# Fitting a helical minibinder to a dehydratase

How can a small protein grip a helical surface made mostly of oily and aromatic side chains? It must match their shapes while accommodating the polar groups scattered among them. The target here is a very-long-chain (3R)-3-hydroxyacyl-CoA dehydratase from Sordariomycetes. All structures and outcomes below are computed predictions, not experimental results.

Target sequence: MAKSKPASGPSSRPQRTQNPYLLLYNSASFLLWSYILVTAFTTYLSAGNAAVWNRLHLAVRWTETLAALEIAHAIFGLVRASPLTTAVQVAGRNTLVWAICRNYPDVAAANWAYTSMVIAWSVADVVRFVYFALDGVFGQVPGWLVWLRYNMFIVLYPPGILSEAWLCYKIIEPSKSRNPMYQYLLWTGITFYVPASYVLFSHMFSQRRKMAQKNAVTAKPQGKQQ

Starting binder: GLEFILALEFHEFLLAIVNYLLEKYRARYEEAKKTDPDEADEIRPIVIALEMMRDQLRFNIVLLKKQVKIEEEKEKAEKGEKHHHN

Predicted complex (target, then binder):
Amino acid sequence: MAKSKPASGPSSRPQRTQNPYLLLYNSASFLLWSYILVTAFTTYLSAGNAAVWNRLHLAVRWTETLAALEIAHAIFGLVRASPLTTAVQVAGRNTLVWAICRNYPDVAAANWAYTSMVIAWSVADVVRFVYFALDGVFGQVPGWLVWLRYNMFIVLYPPGILSEAWLCYKIIEPSKSRNPMYQYLLWTGITFYVPASYVLFSHMFSQRRKMAQKNAVTAKPQGKQQ
Amino acid sequence: GLEFILALEFHEFLLAIVNYLLEKYRARYEEAKKTDPDEADEIRPIVIALEMMRDQLRFNIVLLKKQVKIEEEKEKAEKGEKHHHN
Repeated sequence: MAKSKPASGPSSRPQRTQNPYLLLYNSASFLLWSYILVTAFTTYLSAGNAAVWNRLHLAVRWTETLAALEIAHAIFGLVRASPLTTAVQVAGRNTLVWAICRNYPDVAAANWAYTSMVIAWSVADVVRFVYFALDGVFGQVPGWLVWLRYNMFIVLYPPGILSEAWLCYKIIEPSKSRNPMYQYLLWTGITFYVPASYVLFSHMFSQRRKMAQKNAVTAKPQGKQQ
Repeated sequence: GLEFILALEFHEFLLAIVNYLLEKYRARYEEAKKTDPDEADEIRPIVIALEMMRDQLRFNIVLLKKQVKIEEEKEKAEKGEKHHHN
């Protein structure tokens, strides 16, 4: 019976592969959002917005409910994410799927904005979860995926944000007859997209700029040595 | 009635949160201006956004207080009509 020597050298790299719970969560979430993305896209092309709603509203709702676990991941230190930022993001999406779309299905089913929102969410989350799953398994991520993660928000976030705000706007009138209070909550929510978008884009462009600076420094001084 | 009071209380709760965060981020911004201009540039959008949210909440609270008063006047009128039936 040969005794293997304890690994003492690269303990920081195996840390990611040593957290099987996060790998399972990221991989499962990748598969769920991939299913949603492919189904949303193919269903929209074959049968339109209402079919996307009919086929996917439960999957989207429960997949985003599962994302509430990310708040716990941040609180308990499993990931280096802000619990407050994570909670705000998860709460916003869950409000849309549980309170807005579920309670006004005729509006969600009829509207291009639901399909646009689901596709934008799916693309963003597929990229995010495959990034973290590959990083956790291999300790590195292909350069094209790093580029996607830091650049796709320019294209994905405007239609996603507009779709979310549009859905909130479209339910203002139906919500008045249900409960007059809802119009004040909906207008407050809609107007908060403006300052929230300003912060989000300011942060993402700052991160993109820092990544570009890092790549320029890394690419320059050692080219002779290969 | 109660629905408008709950909406008002929720908006006042949000305003308290926004004012707390604004106090914290303004303090960080003023310190960063002295010691780390790059950090100050990252904090400034957050301060601006919190100020926008505060102002929107203040405006909505004024509207909700007016609506609560309208609902209280409607309830008084209904009770007056009920007493006329007796």

Substituted residues belong to the binder, with positions 2 to 25 in its first helix and 42 to 64 in its second. Each design is built on and compared with the current lead, initially the 86-residue starting binder.

## Phenylalanine in place of Leu6, tyrosine in place of Leu57

Problem: Leu6 grazes target Met181, and Leu57 rests on target Phe192. Should this design take priority?

Solution: No, predicted binding falls sharply. No reliable pose emerges. An added ring may crowd the interface, but neither substitution is tested alone.

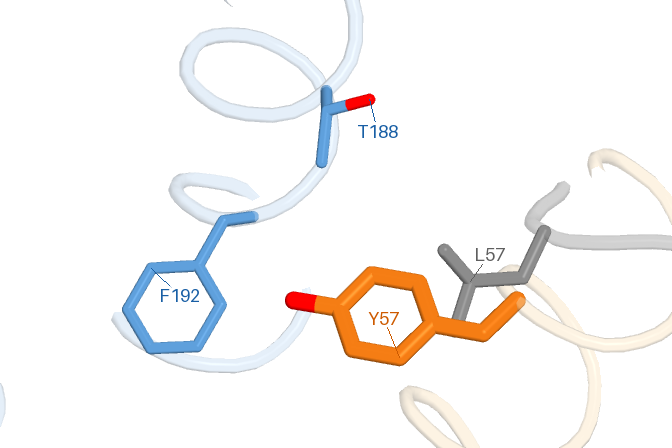
Tyrosine in place of Leu57 near target Thr188 and Phe192, with the old side chain gray, the new orange and the target blue. Each close-up shows one of several predicted models, with close polar atoms joined by dashes; a bond that most other predictions lack is treated as absent in the text.

## Proline in place of Glu3, methionine in place of Phe4

Problem: Glu3 touches target Asn179, while Phe4 meets target Pro180 and Tyr184. Would this design be preferred?

Solution: Yes, it is predicted to bind better and becomes the current lead. Pro3 contacts Pro180 and Met181, Met4 keeps Tyr184, and binder His11 adds packing against target Thr188. Proline tolerates a helix's first turn and may suit these nonpolar neighbors better than glutamate.

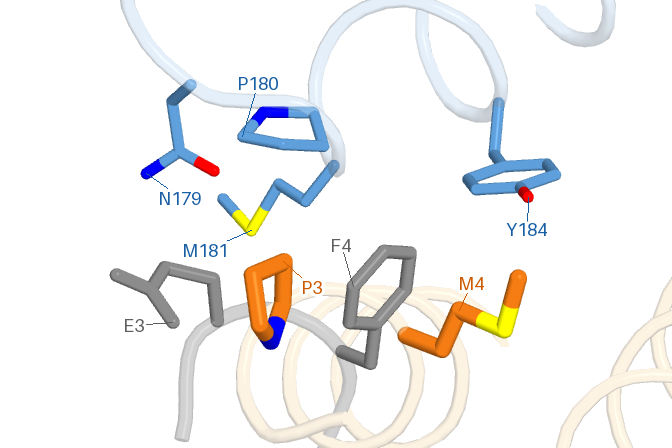
Proline in place of Glu3 and methionine in place of Phe4, beside target Asn179, Pro180, Met181 and Tyr184.

## Isoleucine in place of Leu21, glutamate in place of Met52

Problem: Leu21 has no lasting target partner, and Met52 lies against target Pro195. How does binding change?

Solution: Predicted binding erodes, so the lead stays. Ile21 reaches target Leu84 and Glu52 keeps Pro195, but the pose shifts and binder His11 loses its hydrogen bond to target Thr188. A charge beside nonpolar Pro195 may be costly.

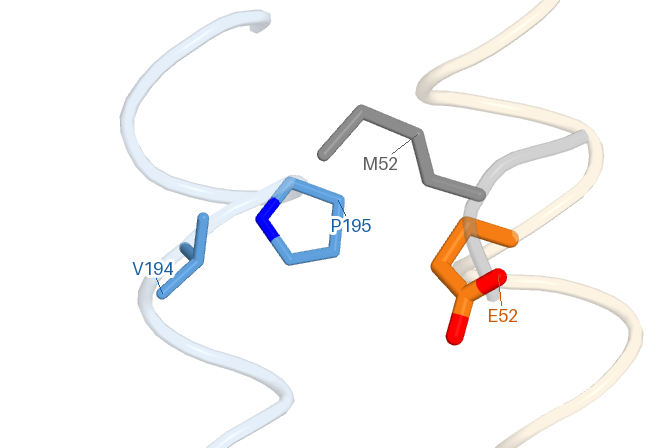
Glutamate in place of Met52, near target Val194 and Pro195.

## Leucine in place of Ile46, asparagine in place of Met53

Problem: Ile46 brushes target Leu84 and Val199, while Met53 sits against target Phe192 and Pro195. How does this design compare?

Solution: It probably underperforms the lead by far, as the model finds no dependable pose. Short, polar asparagine seems a poor match for methionine's oily partners, though Leu46 may contribute.

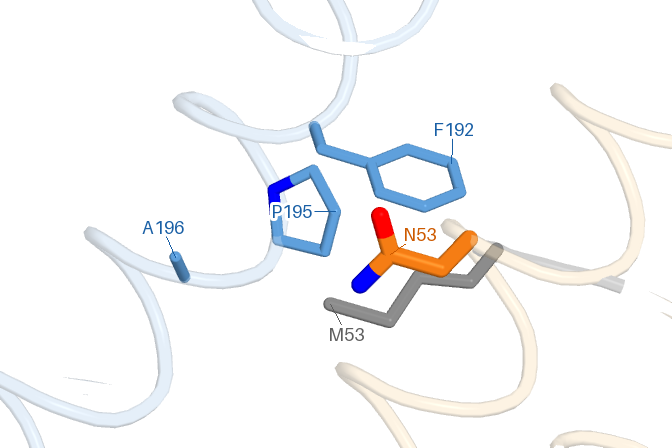
Asparagine in place of Met53, laid onto the earlier pose near target Phe192, Pro195 and Ala196.

## Methionine in place of Pro45, threonine in place of Ile48

Problem: Both original residues touch target Tyr198, and Pro45 also meets target Ser202. Which way does binding move?

Solution: Steeply downward in the prediction, so the lead stands. The binder's placement becomes uncertain, perhaps because both contacts with the tyrosine are reshaped together.

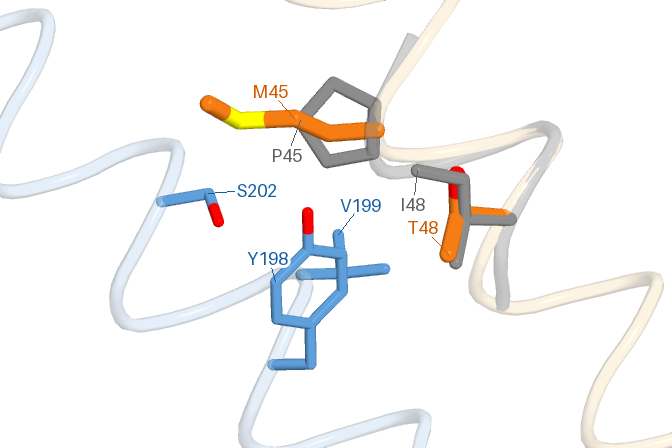
Methionine in place of Pro45 and threonine in place of Ile48, laid onto the earlier pose near target Tyr198, Val199 and Ser202.

## Valine in place of Leu21, alanine in place of Leu57

Problem: Leu21 makes no regular target contact, while Leu57 touches target Phe192. Would these substitutions make a poorer binder?

Solution: No, it is predicted to be about as good, and the lead stays. Ala57 loses Phe192, but binder Leu14 picks it up and Val21 reaches target Leu84, possibly compensating.

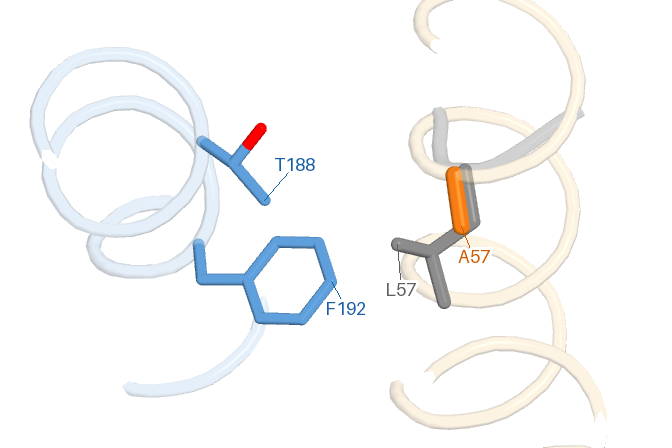
Alanine in place of Leu57, near target Thr188 and Phe192.

## Alanine in place of Pro45, isoleucine in place of Met53

Problem: Pro45 meets target Tyr198 and Ser202, and Met53 meets target Phe192 and Pro195. Is this design worth prioritizing?

Solution: No, predicted binding drops heavily. No credible pose remains. Both replacements are nonpolar, suggesting that shape matters at one or both positions.

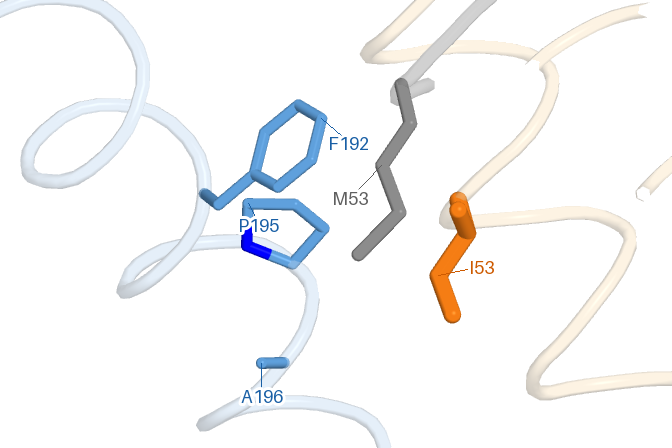
Isoleucine in place of Met53, near target Phe192, Pro195 and Ala196.

## Glutamate in place of Leu2, tryptophan in place of Met52

Problem: Leu2 has no steady target partner, and Met52 touches target Pro195. Is this design preferable?

Solution: Yes, it is predicted to bind better and becomes the current lead. Trp52 spans Pro195 and target Tyr198, while Glu2 makes no lasting contact. The broad indole ring likely helps by covering both target rings, although Glu2 could act indirectly.

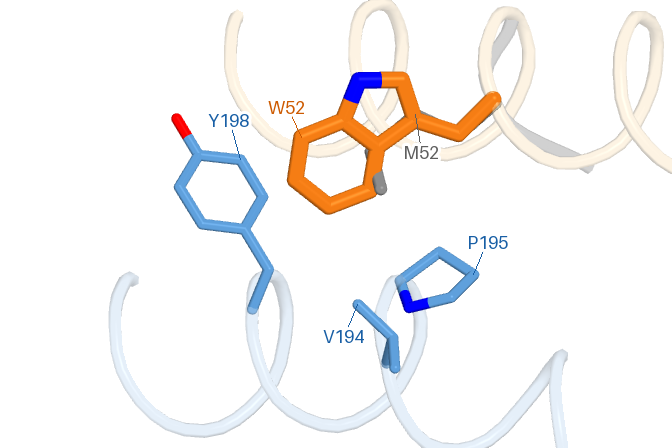
Tryptophan in place of Met52, near target Val194, Pro195 and Tyr198.

## Glutamine in place of Ala7, valine in place of Leu64

Problem: Both original residues touch target Tyr184, and Ala7 also meets target Met181. What happens to binding?

Solution: Predicted binding erodes severely, so the lead is kept. Gln7 contacts target Met181, Tyr182 and Leu185, Val64 meets Met181 and Tyr184, and binder Leu6 loses Met181. These contacts do not clearly explain the decline.

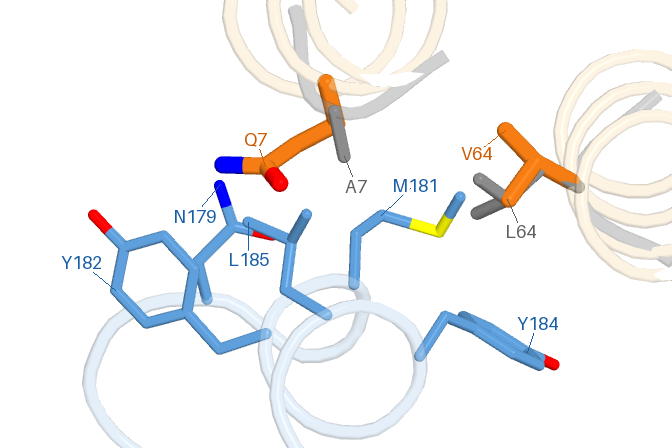
Glutamine in place of Ala7 and valine in place of Leu64 near target Met181, Tyr184 and Leu185, with the old binder laid onto the new pose.

## Valine in place of His11, phenylalanine in place of Tyr25

Problem: His11 lies against target Tyr184, Leu185 and Thr188, hydrogen bonding to the last. Tyr25 touches target Leu84. How does this design measure up?

Solution: It probably falls far short of the lead, with no trustworthy pose predicted. Valine cannot supply histidine's hydrogen bond, a plausible cause, though Tyr25 also loses its hydroxyl.

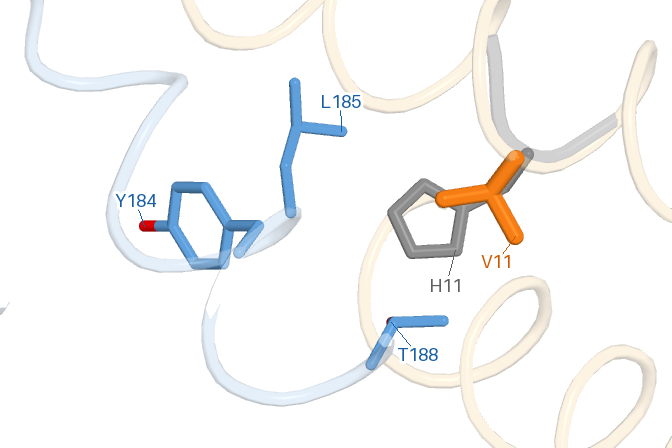
Valine in place of His11, laid onto the earlier pose near target Tyr184, Leu185 and Thr188.

## Tyrosine in place of Met4, phenylalanine in place of Leu21

Problem: Met4 rests on target Tyr184, and Leu21 lacks a consistent partner. Where do these substitutions push binding?

Solution: Predicted binding stays about level, and the lead remains. Tyr4 keeps Tyr184 and Phe21 reaches target Leu84. Both positions seem to have room for rings, without evident benefit.

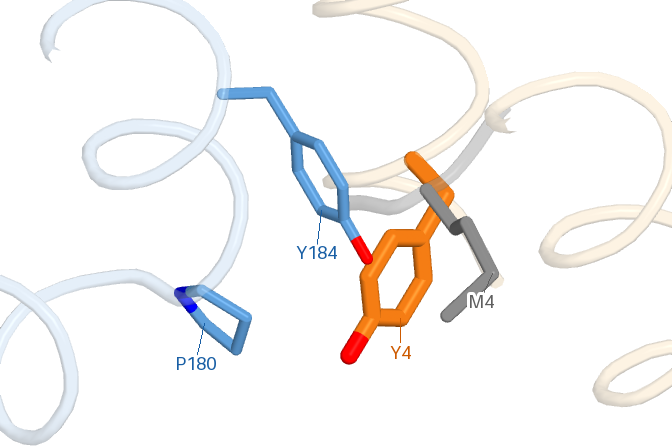
Tyrosine in place of Met4, near target Pro180 and Tyr184.

## Glutamine in place of Phe10, phenylalanine in place of Ala49

Problem: Phe10 touches target Leu185, and Ala49 touches target Pro195. Would this design bind more poorly?

Solution: Yes, much more poorly in the prediction, so it is dropped. No convincing pose forms. Glutamine may cover leucine badly, or phenylalanine may overfill alanine's space.

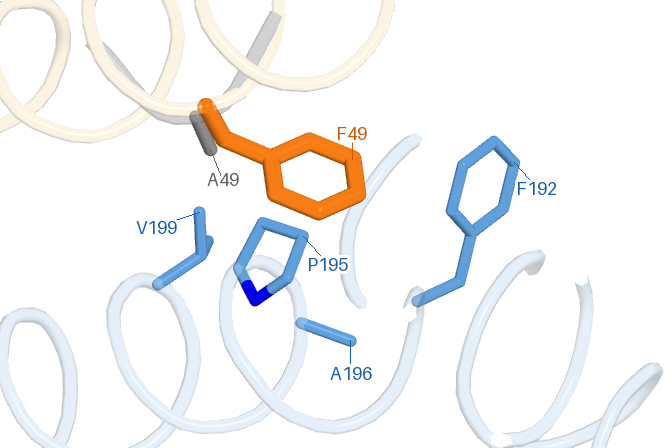
Phenylalanine in place of Ala49, laid onto the earlier pose near target Phe192, Pro195, Ala196 and Val199.

## Phenylalanine in place of Pro45, leucine in place of Gln56

Problem: Pro45 contacts target Tyr198 and Ser202, while Gln56 contacts target Phe192. Does this design deserve priority?

Solution: No, predicted binding plunges. The pose is unresolved. Every design replacing Pro45 so far fares this way, suggesting that its compact ring matters, though each carries a second substitution.

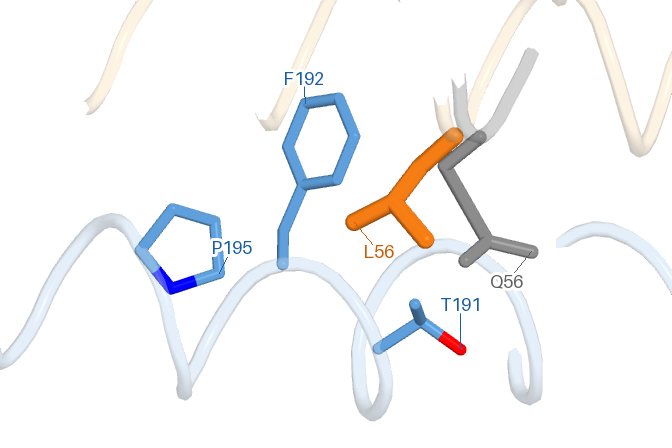
Leucine in place of Gln56, near target Thr191, Phe192 and Pro195.

## Isoleucine in place of Gln56, tyrosine in place of Asn60

Problem: Gln56 touches target Phe192, and Asn60 hydrogen bonds to target Thr188. Would this design be chosen over the lead?

Solution: Yes, it is expected to bind better and becomes the current lead. Ile56 nestles against target Thr191, Phe192 and Pro195. Tyr60 packs against target Trp187 and Thr188, and hydrogen bonds to Thr191 and the Trp187 backbone. Wider nonpolar coverage and the new bonds may both contribute.

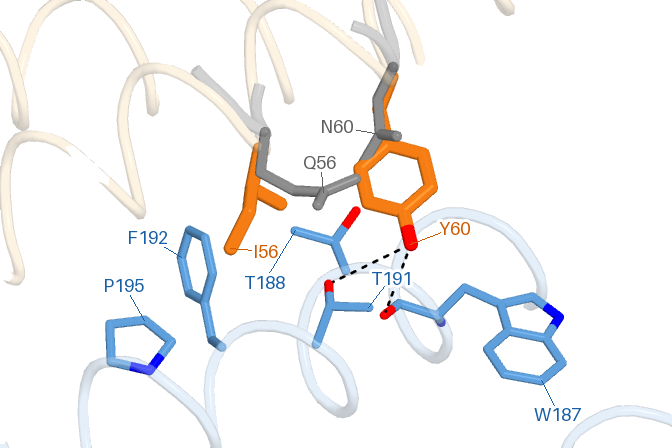
Isoleucine in place of Gln56 and tyrosine in place of Asn60, near target Trp187, Thr188, Thr191, Phe192 and Pro195.

## Glutamine in place of Leu6, tyrosine in place of Ile48

Problem: Leu6 meets target Met181, and Ile48 meets target Tyr198. How is binding affected?

Solution: Predicted binding is essentially unchanged, so the lead stays. Both replacements keep the same partners, suggesting that these positions accept varied chemistry.

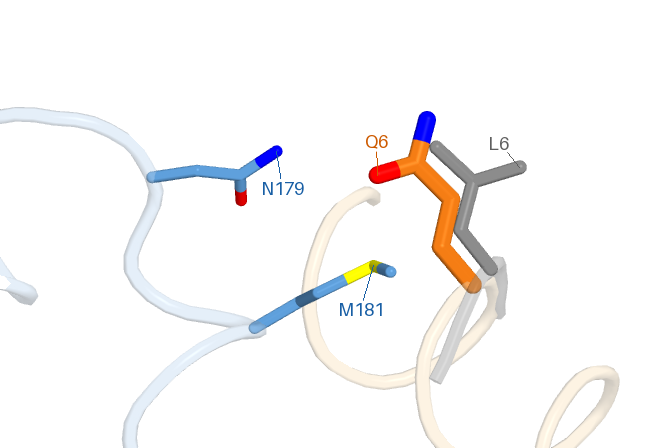
Glutamine in place of Leu6, near target Asn179 and Met181.

## Isoleucine in place of Ala49, proline in place of Trp52

Problem: Both original residues touch target Pro195, and Trp52 also covers target Tyr198. How does this design fare?

Solution: It probably trails the lead badly, and no reliable pose is predicted. Proline removes the indole and may kink the helix, while isoleucine may crowd position 49.

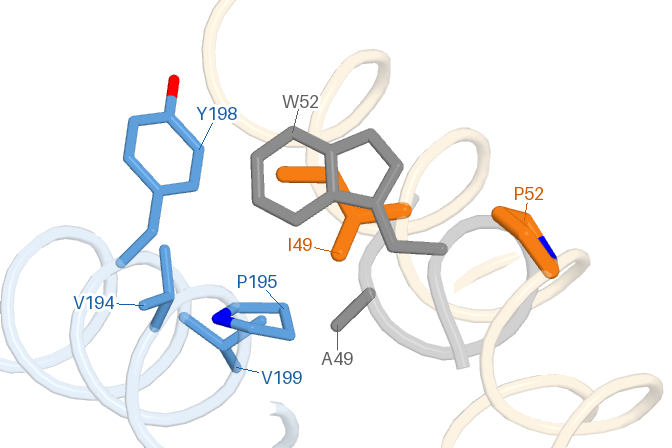
Isoleucine in place of Ala49 and proline in place of Trp52, laid onto the earlier pose near target Val194, Pro195, Tyr198 and Val199.

## Phenylalanine in place of Leu6, leucine in place of Ile56

Problem: Leu6 touches target Met181, while Ile56 touches target Thr191, Phe192 and Pro195. In which direction does binding go?

Solution: Predicted binding hardly moves, and the lead holds. Phe6 keeps Met181, and Leu56 retains Thr191 and Phe192 but not Pro195. This tolerance points toward Tyr57 and Phe45 in the earlier losses involving Phe6 and Leu56, although the surrounding sequence has since changed.

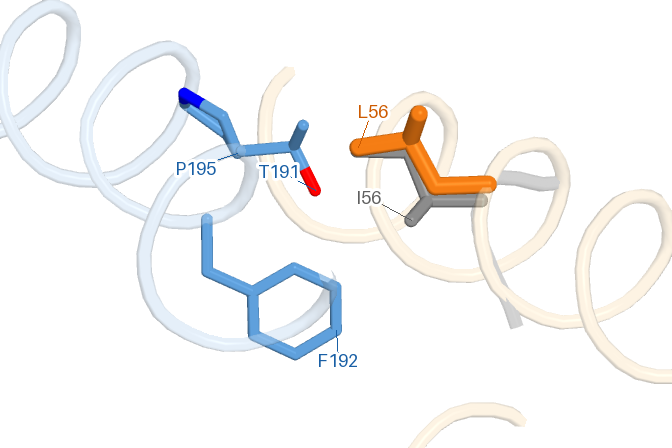
Leucine in place of Ile56, near target Thr191, Phe192 and Pro195.

## What this target wants from a binder

The best design carries Glu2, Pro3, Met4, Trp52, Ile56 and Tyr60. It has a confidently modelled interface and is predicted to bind far better than the starting binder.

Final binder: GEPMILALEFHEFLLAIVNYLLEKYRARYEEAKKTDPDEADEIRPIVIALEWMRDILRFYIVLLKKQVKIEEEKEKAEKGEKHHHN

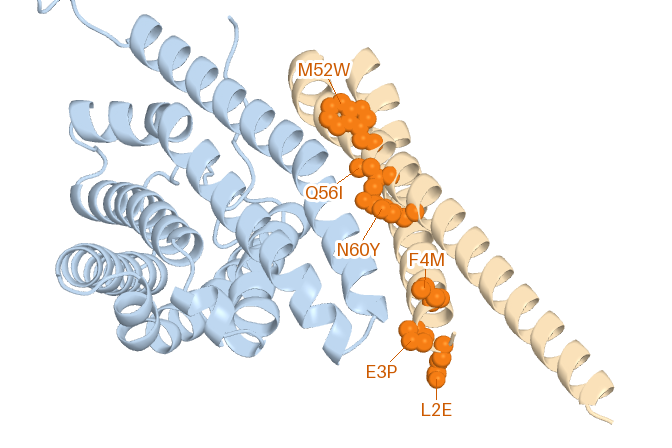
The whole final complex, with the target pale blue, the binder pale orange and the substituted side chains as orange spheres.

On the binder's first helix, the predictions favor Pro3 against target Pro180 and Met181, small Ala7, Phe10 on target Leu185, and His11 hydrogen bonding to target Thr188. Positions 4, 6 and 21 appear permissive.

On the second helix, they favor compact Pro45 and Ala49, broad Trp52, flexible Met53 and an aliphatic residue at 56, together covering target Phe192, Pro195 and Tyr198. Tyr60 supplies both a ring and hydrogen bonds, and Leu64 meets target Tyr184. Binder Glu42, never varied, hydrogen bonds to target Ser206 and forms a salt bridge with target Lys210.

The predictions discourage replacing Pro45, His11 or Met53, enlarging positions 7, 49 or 57, and putting glutamate or proline at 52. Because substitutions come in pairs, each of these preferences remains an inference.